A minibinder against a nuclear transport factor 2 family protein

The binder covered a mostly helical surface of a nuclear transport factor 2 family protein from Alphaproteobacteria, where aromatic and small residues lay among polar and charged ones.

Target sequence: MMTLPPAVQNYIEAFNVGDFGQLFAQFTPDAIIHGVLGTFSLEEVAAVWRELHEGMALHLDPRACVVDGNSVAVRFVETGCFRGHFRGLAEHAPTHRTYRINAIEWFQLSDGMIRERWGGRDSASIYAQVLDDR

Starting binder, 66 residues: MSEEEVRRKARRNVEFLRRMREEGFVPDEIFDAAARMAIRNIRSGGGRDASDEAVQRLLEEVKREQ

Co-folded model of the target and the binder:
Amino acid sequence: MMTLPPAVQNYIEAFNVGDFGQLFAQFTPDAIIHGVLGTFSLEEVAAVWRELHEGMALHLDPRACVVDGNSVAVRFVETGCFRGHFRGLAEHAPTHRTYRINAIEWFQLSDGMIRERWGGRDSASIYAQVLDDR
Amino acid sequence: MSEEEVRRKARRNVEFLRRMREEGFVPDEIFDAAARMAIRNIRSGGGRDASDEAVQRLLEEVKREQ
């Protein structure tokens, strides 16, 4: 059974249900978010995360983790469905096709809150799965 | 972490949540719950009393300042 620090566990649960109030509460105010679309402040990434939740139905299923003090790495099965707007697919109309990939997120904690987060996900695989490209 | 540092971080976190509420990310009805969670995390992470009473007291102080 996987045991995650509370902030990381709460991040996953809040993201999956779209509760951005609880989601933001897990981060330090000056947190830095690194993802495939760039590096953002928490305020800047909010719109990206809303698009991923609403437009891509992104769901994070944690399968494994490594915890070493304030450093946490989580391996996810990530699923979703291209059902609305997401800036990474702005050139395409939603296809309503699903995807499934492995993703890694690294969290650096400070005083029990997330200070820095790195996300790694294979956008090429996601786009191949959700677009009608044979 | 000192009480002053805890208070400073709480002000920043609550201000951030207020901005996100104005932008439509945080519904009015859940704002206090989110703010209390942030304050609880800050107090607990800073080694301070994170009881419901301590959290609510700091939230009210911060709201008066903003």
């Amino acid at each position: 059974m996987m045991t995650l620090p509370p902030a990381v566990q709460n991040y996953i649960e809040a993201f999956n249900v779209g509760d951005f109030g609880q989601l933001f509460a897990q981060f330090t105010p000056d947190a830095i978010i690194h993802g495939v679309l760039g590096t953002f402040s928490l305020e800047e990434v909010a719109a990206v995360w809303r698009e991923l939740h609403e437009g891509m139905a992104l769901h994070l299923d944690p399968r494994a983790c490594v915890v070493d003090g304030n450093s946490v790495a989580v391996r996810f099965v990530e699923t979703g469905c291209f059902r609305g707007h997401f800036r990474g697919l702005a050139e395409h109309a939603p296809t309503h096709r699903t995807y499934r990939i492995n993703a890694i997120e690294w969290f650096q904690l400070s005083d029990g809150m997330i200070r820095e987060r790195w996300g790694g996900r294979d956008s090429a695989s996601i786009y191949a799965q959700v677009l009608d490209d044979r | 972490m000192s009480e002053e540092e805890v208070r400073r971080k709480a002000r920043r976190n609550v201000e951030f949540l207020r901005r996100m509420r104005e932008e439509g990310f945080v519904p009015d009805e859940i704002f206090d719950a989110a703010a209390r969670m942030a304050i609880r995390n800050i107090r607990s992470g800073g080694g301070r009393d994170a009881s419901d009473e301590a959290v609510q007291r700091l939230l009210e102080e911060v709201k008066r300042e903003q």

Every structure and outcome here came from computation, and no affinity was measured.

The binder's first helix lay against target F24, P29, L42 and E43, the following loop reached target R50, and the second helix crossed target G21, Q22, A25 and Q26. Each variant was made from the incumbent, the best design so far, and compared with it.

1. F25H with M37I was predicted to underperform the incumbent. Binder loop residue F25 had rested against target F20, A46, A47 and R50, and binder M37, in the second helix, against target Q22 and A25. The variant could not be placed reliably. A more polar ring or a branched helix residue might have been responsible.

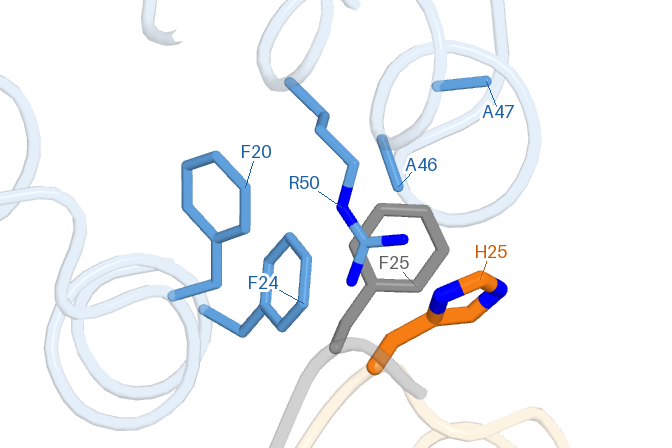
F25H overlaid on the earlier pose near target F20, A46, A47 and R50, with the old side chain gray, the new one orange and target residues blue. The close-ups each come from a single predicted structure, whose polar contacts are dashed; the text counts only contacts that most of the models share.

2. With F25K and A34W, the binder was expected to bind less tightly. No dependable pose emerged. Lysine put a positive charge where the ring had met target R50, while tryptophan added bulk where binder A34, in the second helix, had sat against target G21. Their effects were not separable.

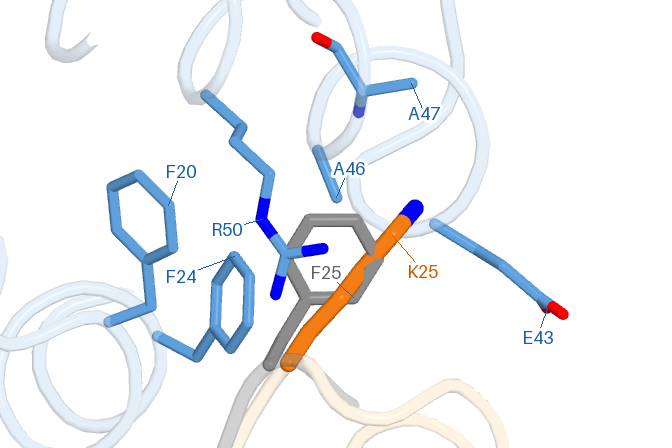
F25K overlaid on the earlier pose near target F20, A46, A47 and R50.

3. In this binder, F16Y with F25K reduced predicted binding. Binder F16, in the first helix, had nestled against target F24, L42 and E43. The complex was too uncertain to show how an added hydroxyl fitted, and the repeated lysine was an equally plausible cause.

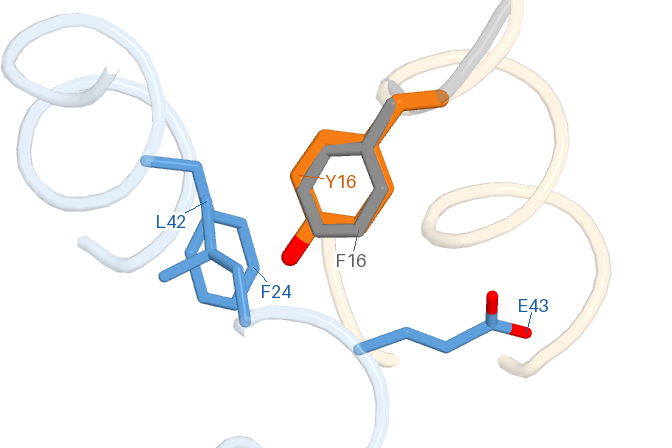
F16Y overlaid on the earlier pose near target F24, L42 and E43.

4. As for G24Y, predicted binding suffered. The backbone of binder G24 had hydrogen-bonded to target R50, and the variant had no trustworthy placement. Glycine permits backbone angles that other residues resist, so tyrosine may have reshaped the loop.

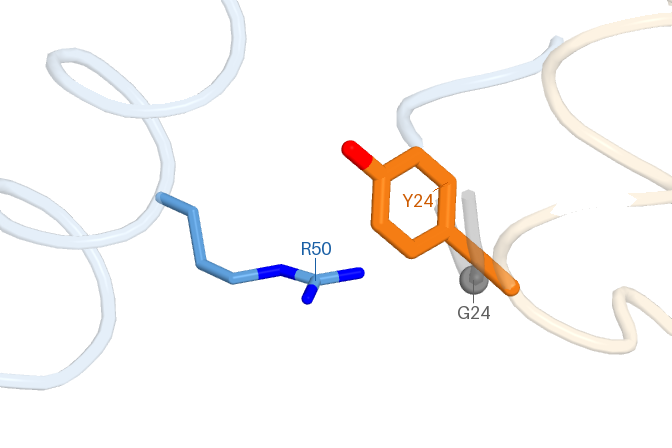
G24Y overlaid on the earlier pose beside target R50.

5. Once L17F and I42L were introduced, the design became a weaker predicted binder. Binder L17, in the first helix, had touched target F24, and binder I42, in the second, target M113. Both stayed hydrophobic, suggesting that size or shape mattered, but the unresolved pose singled out neither.

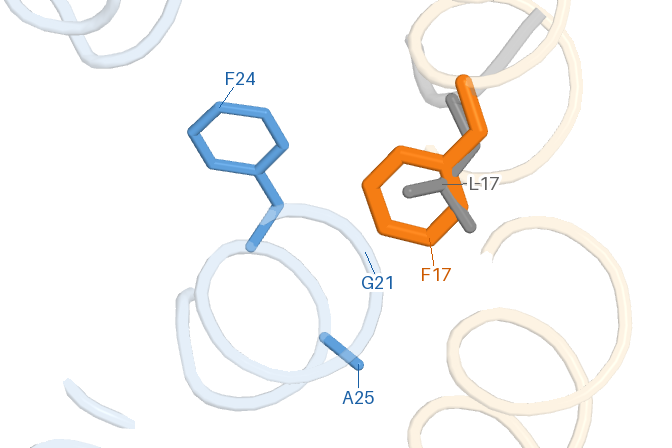
L17F overlaid on the earlier pose near target G21, F24 and A25.

6. When G24P was introduced into the incumbent, predicted binding was weakened. The model settled on no reliable arrangement. Proline restricts the backbone, and so, like tyrosine, may have disfavored the loop shape that reached target R50.

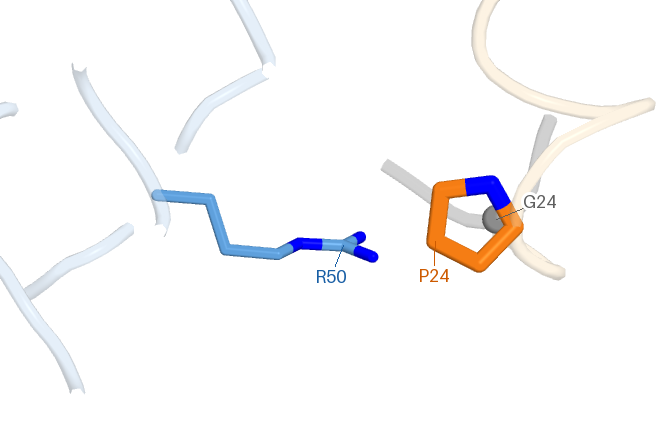
G24P overlaid on the earlier pose beside target R50.

7. Assessed together, L17M and N41D underperformed the incumbent in prediction. Binder L17 had met target F24, while binder N41, in the second helix, had touched target M113 and hydrogen-bonded to target Q26 and the backbone of A25. Aspartate lacks asparagine's side-chain donor, a possible cost, but the pose was uncertain and methionine could also have contributed. The starting design remained the incumbent.

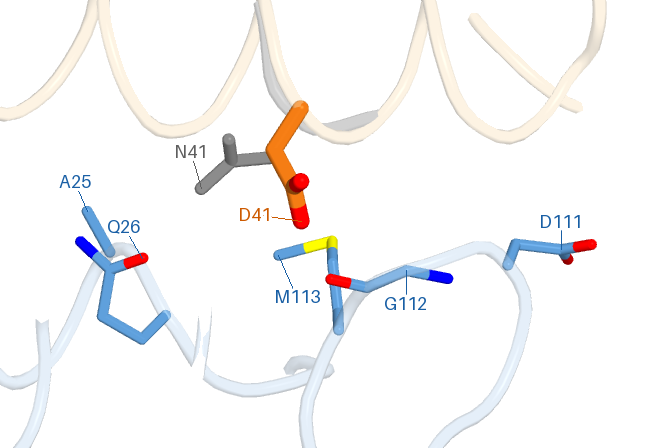
N41D overlaid on the earlier pose near target A25, Q26 and M113.

8. With A33S, the binder was expected to bind far more tightly. Binder A33, in the second helix, had only grazed target Q22, whereas serine hydrogen-bonded to it. A hydroxyl apparently gave the glutamine a polar partner for little added bulk. This variant became the incumbent.

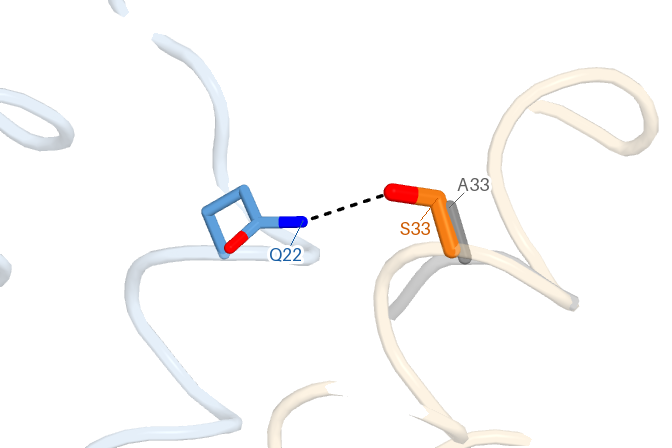
A33S beside target Q22.

9. N13S with M37S greatly boosted predicted binding. In the first helix, binder N13 had leaned on target P29, while serine only brushed target P29 and M113. Binder S37 exchanged methionine's packing against target Q22 and A25 for hydrogen bonds to Q22 and Q26. Binder F16 lost touch with target E43, and binder L17 with target F24. The new bonds or the smaller residue at 13 might have outweighed those losses, but neither mutation was tested alone. Both were carried forward.

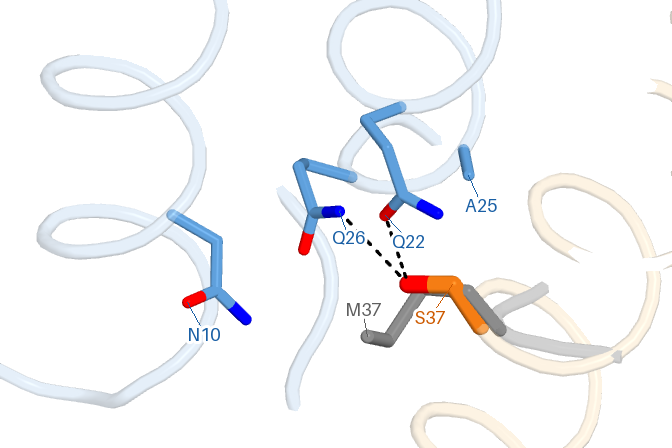
M37S among target N10, Q22, A25 and Q26.

10. On combining R12I and A34L, predicted binding suffered badly. Binder R12, in the first helix, had only skimmed target P29, and binder A34 lay against target G21. No credible pose remained. Leucine, like tryptophan earlier, may have crowded that close approach, though both came with a second mutation.

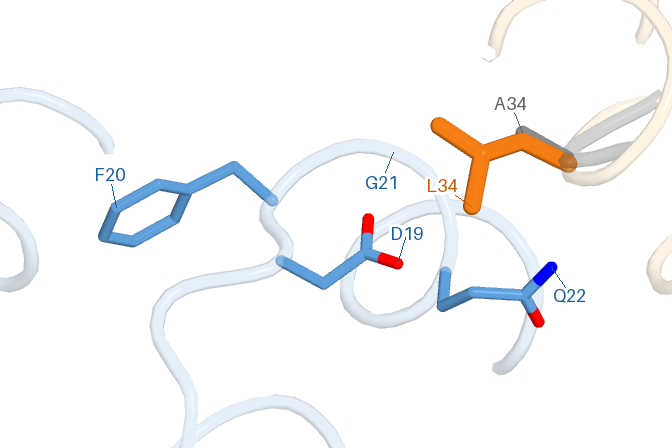
A34L overlaid on the earlier pose near target D19, F20, G21 and Q22.

11. Once F25Y was introduced, the design was predicted to be neither a tighter nor a weaker binder. Binder F25 had by then been lying against target F24, A46, A47 and R50. Tyrosine kept most of that packing and hydrogen-bonded to the backbone of target A47, while binder L17 regained target F24. The shared ring seemed to matter more than the added bond, and the incumbent was retained.

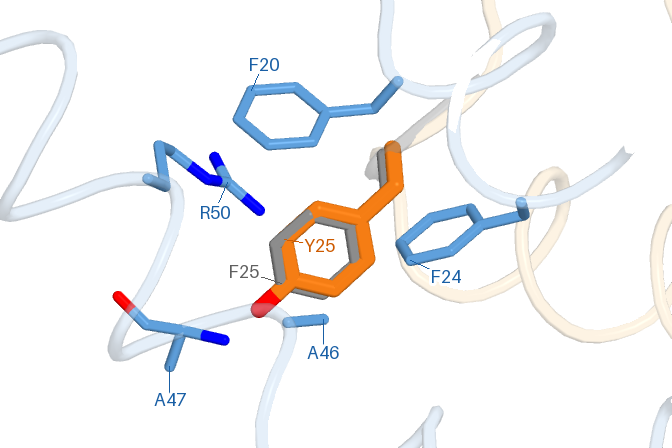
F25Y among target F20, F24, A46, A47 and R50.

12. When I30M and S37M were introduced, predicted binding improved. Binder position 30, in the second helix, went from light contact with target D19 and G21 to light contact with D19 alone. Restored binder M37 gave up serine's hydrogen bonds and again lay against target Q22 and A25. Binder F16 recovered target E43, and binder L17 target F24. Better packing may have helped, though neither mutation could be credited separately, and serine's bonds at 37 were evidently dispensable. This variant became the incumbent.

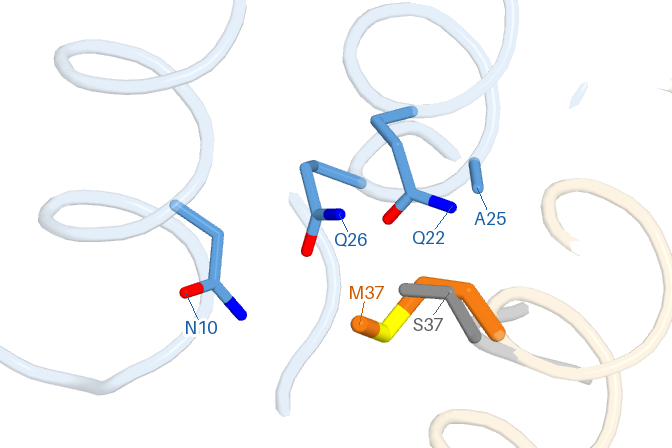
S37M among target N10, Q22, A25 and Q26.

13. F16W was predicted to underperform the incumbent by a wide margin. Binder F16 had contacted target F24, P29, L42 and E43, but tryptophan kept only F24 and L42, and binder L17 lost target F24. The larger ring probably fitted poorly and disturbed neighboring packing.

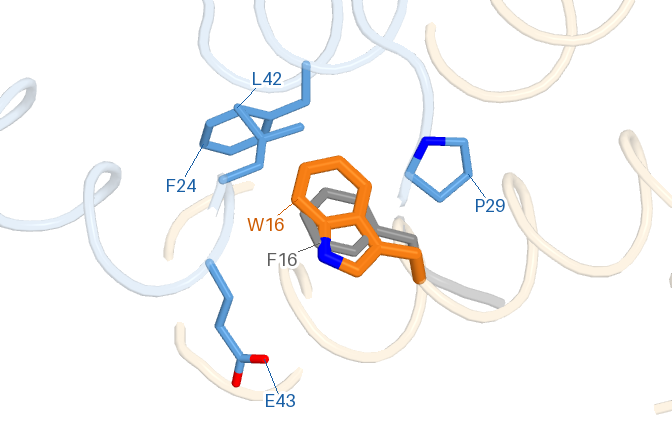
F16W among target F24, P29, L42 and E43.

14. With L17W and E23T, the binder was expected to bind far less tightly. Binder E23, at the end of the first helix, had sat against the like-charged target E43, so removing its charge might have helped. However, the variant had no convincing placement. Tryptophan may have overfilled the space beside target F24, or threonine may have unsettled the helix end.

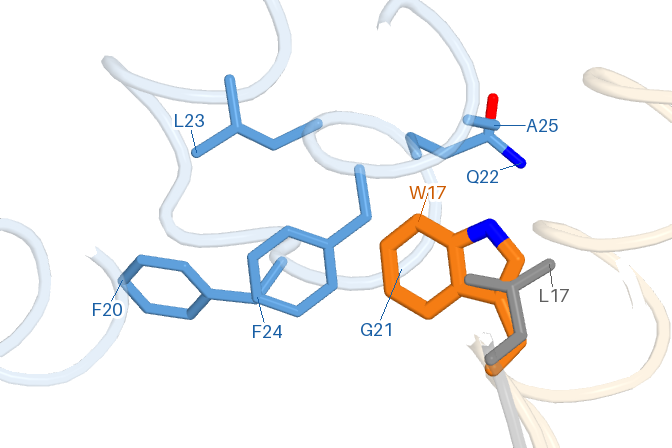
L17W overlaid on the earlier pose near target G21, F24 and A25.

15. In this binder, F25K alone sharply reduced predicted binding. Lysine kept contact with target F24 and made a backbone hydrogen bond to target R50, but lost the ring's packing against target A46, A47 and R50. Binder G24 also lost its bond to that arginine. A flexible, positive chain seemed a poor substitute for the ring, and might have sufficed to explain variants 2 and 3.

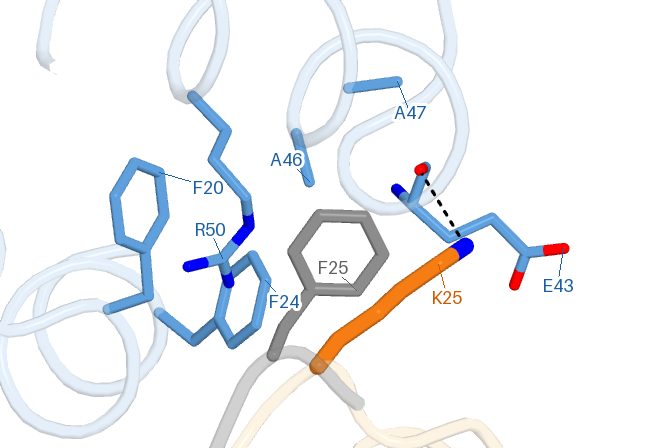
F25K among target F24, A46, A47 and R50.

16. As for R19M with A38R, predicted binding suffered heavily. Binder R19, in the first helix, had formed a salt bridge with target E43, and binder A38, in the second, had fitted against target A25. The pose became unreliable. Losing the charge pair or forcing arginine into a close contact could each have been the cause.

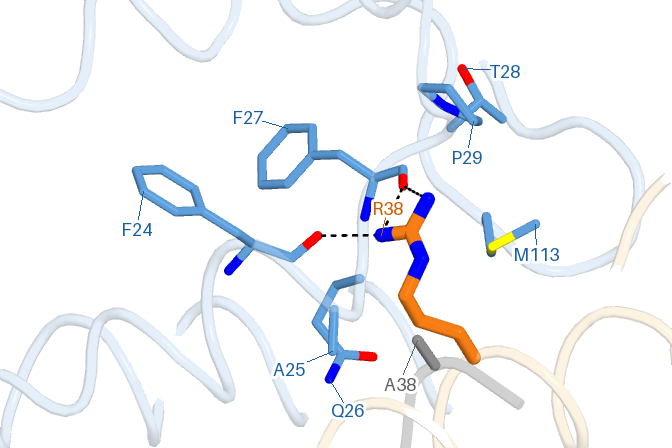
A38R overlaid on the earlier pose near target F24, A25, Q26 and M113.

17. Once F25I was introduced, the design became a much weaker predicted binder. Isoleucine touched only target F20, abandoning F24, A46, A47 and R50, and binder L17 and V26 both lost target F24. Hydrophobicity alone appeared insufficient without the reach and flat face of a phenyl ring.

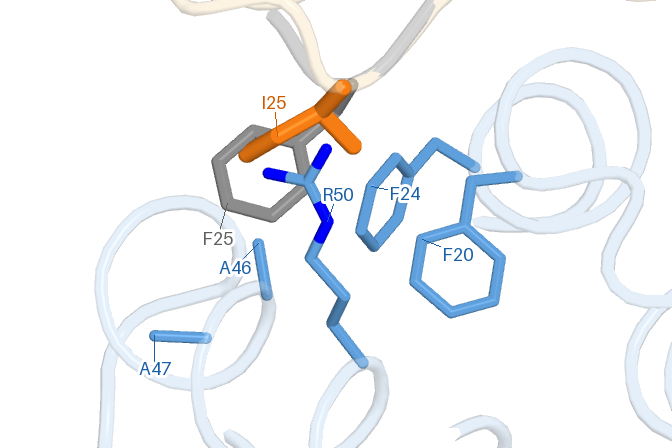
F25I among target F20, F24, A46, A47 and R50.

18. When G24W was introduced, predicted binding was greatly weakened. The backbone hydrogen bond to target R50 gave way to a glancing contact. Together with the tyrosine and proline results, this suggested that the loop depended on glycine's flexibility.

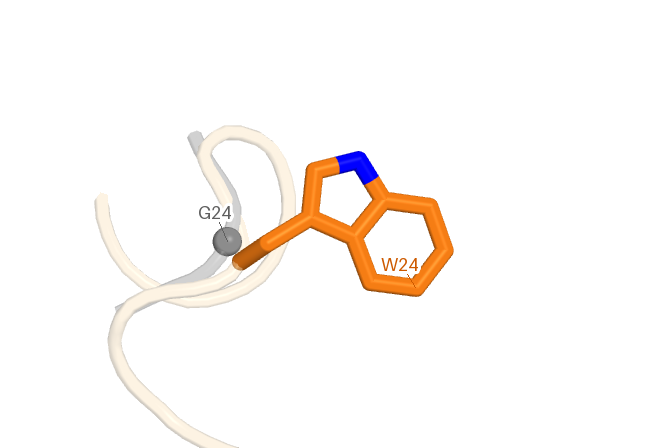
G24W, with no target residue close enough to be drawn.

The best design was variant 12, which carried N13S, I30M and A33S, with M37 restored. It was predicted to bind far better than the start, and its interface was modelled with confidence.

Final binder: MSEEEVRRKARRSVEFLRRMREEGFVPDEMFDSAARMAIRNIRSGGGRDASDEAVQRLLEEVKREQ

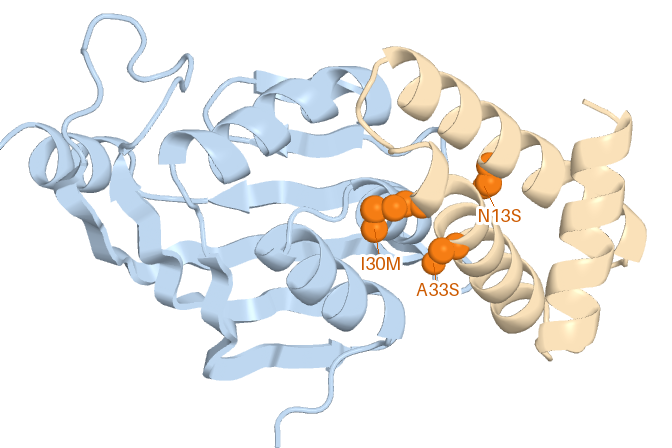
The final complex, with the target pale blue, the binder pale orange and side chains that differ from the start as orange spheres.

The predictions favored a closely fitted hydrophobic patch around target F24, supplied by binder F16, L17, M20, F25 and V26, with phenylalanine preferred over tryptophan at 16. Beside target R50, they favored glycine at binder 24 and phenylalanine or tyrosine at 25. The clearest single gain was a small hydroxyl at binder 33, bonded to target Q22. Binder 37 accommodated either serine or methionine, and S13 and M30 arrived only in paired changes.

The best model also kept binder A34 and A38 against target G21 and A25, the amide of binder N41 at target A25 and Q26, binder I42 against target M113, and salt bridges from binder K9 to target D111 and binder R19 to target E43. Support for these was less direct, since none was mutated alone. The predictions argued against replacing binder G24, against lysine or isoleucine at 25 and, more tentatively, against added bulk at 17, 34 and 38.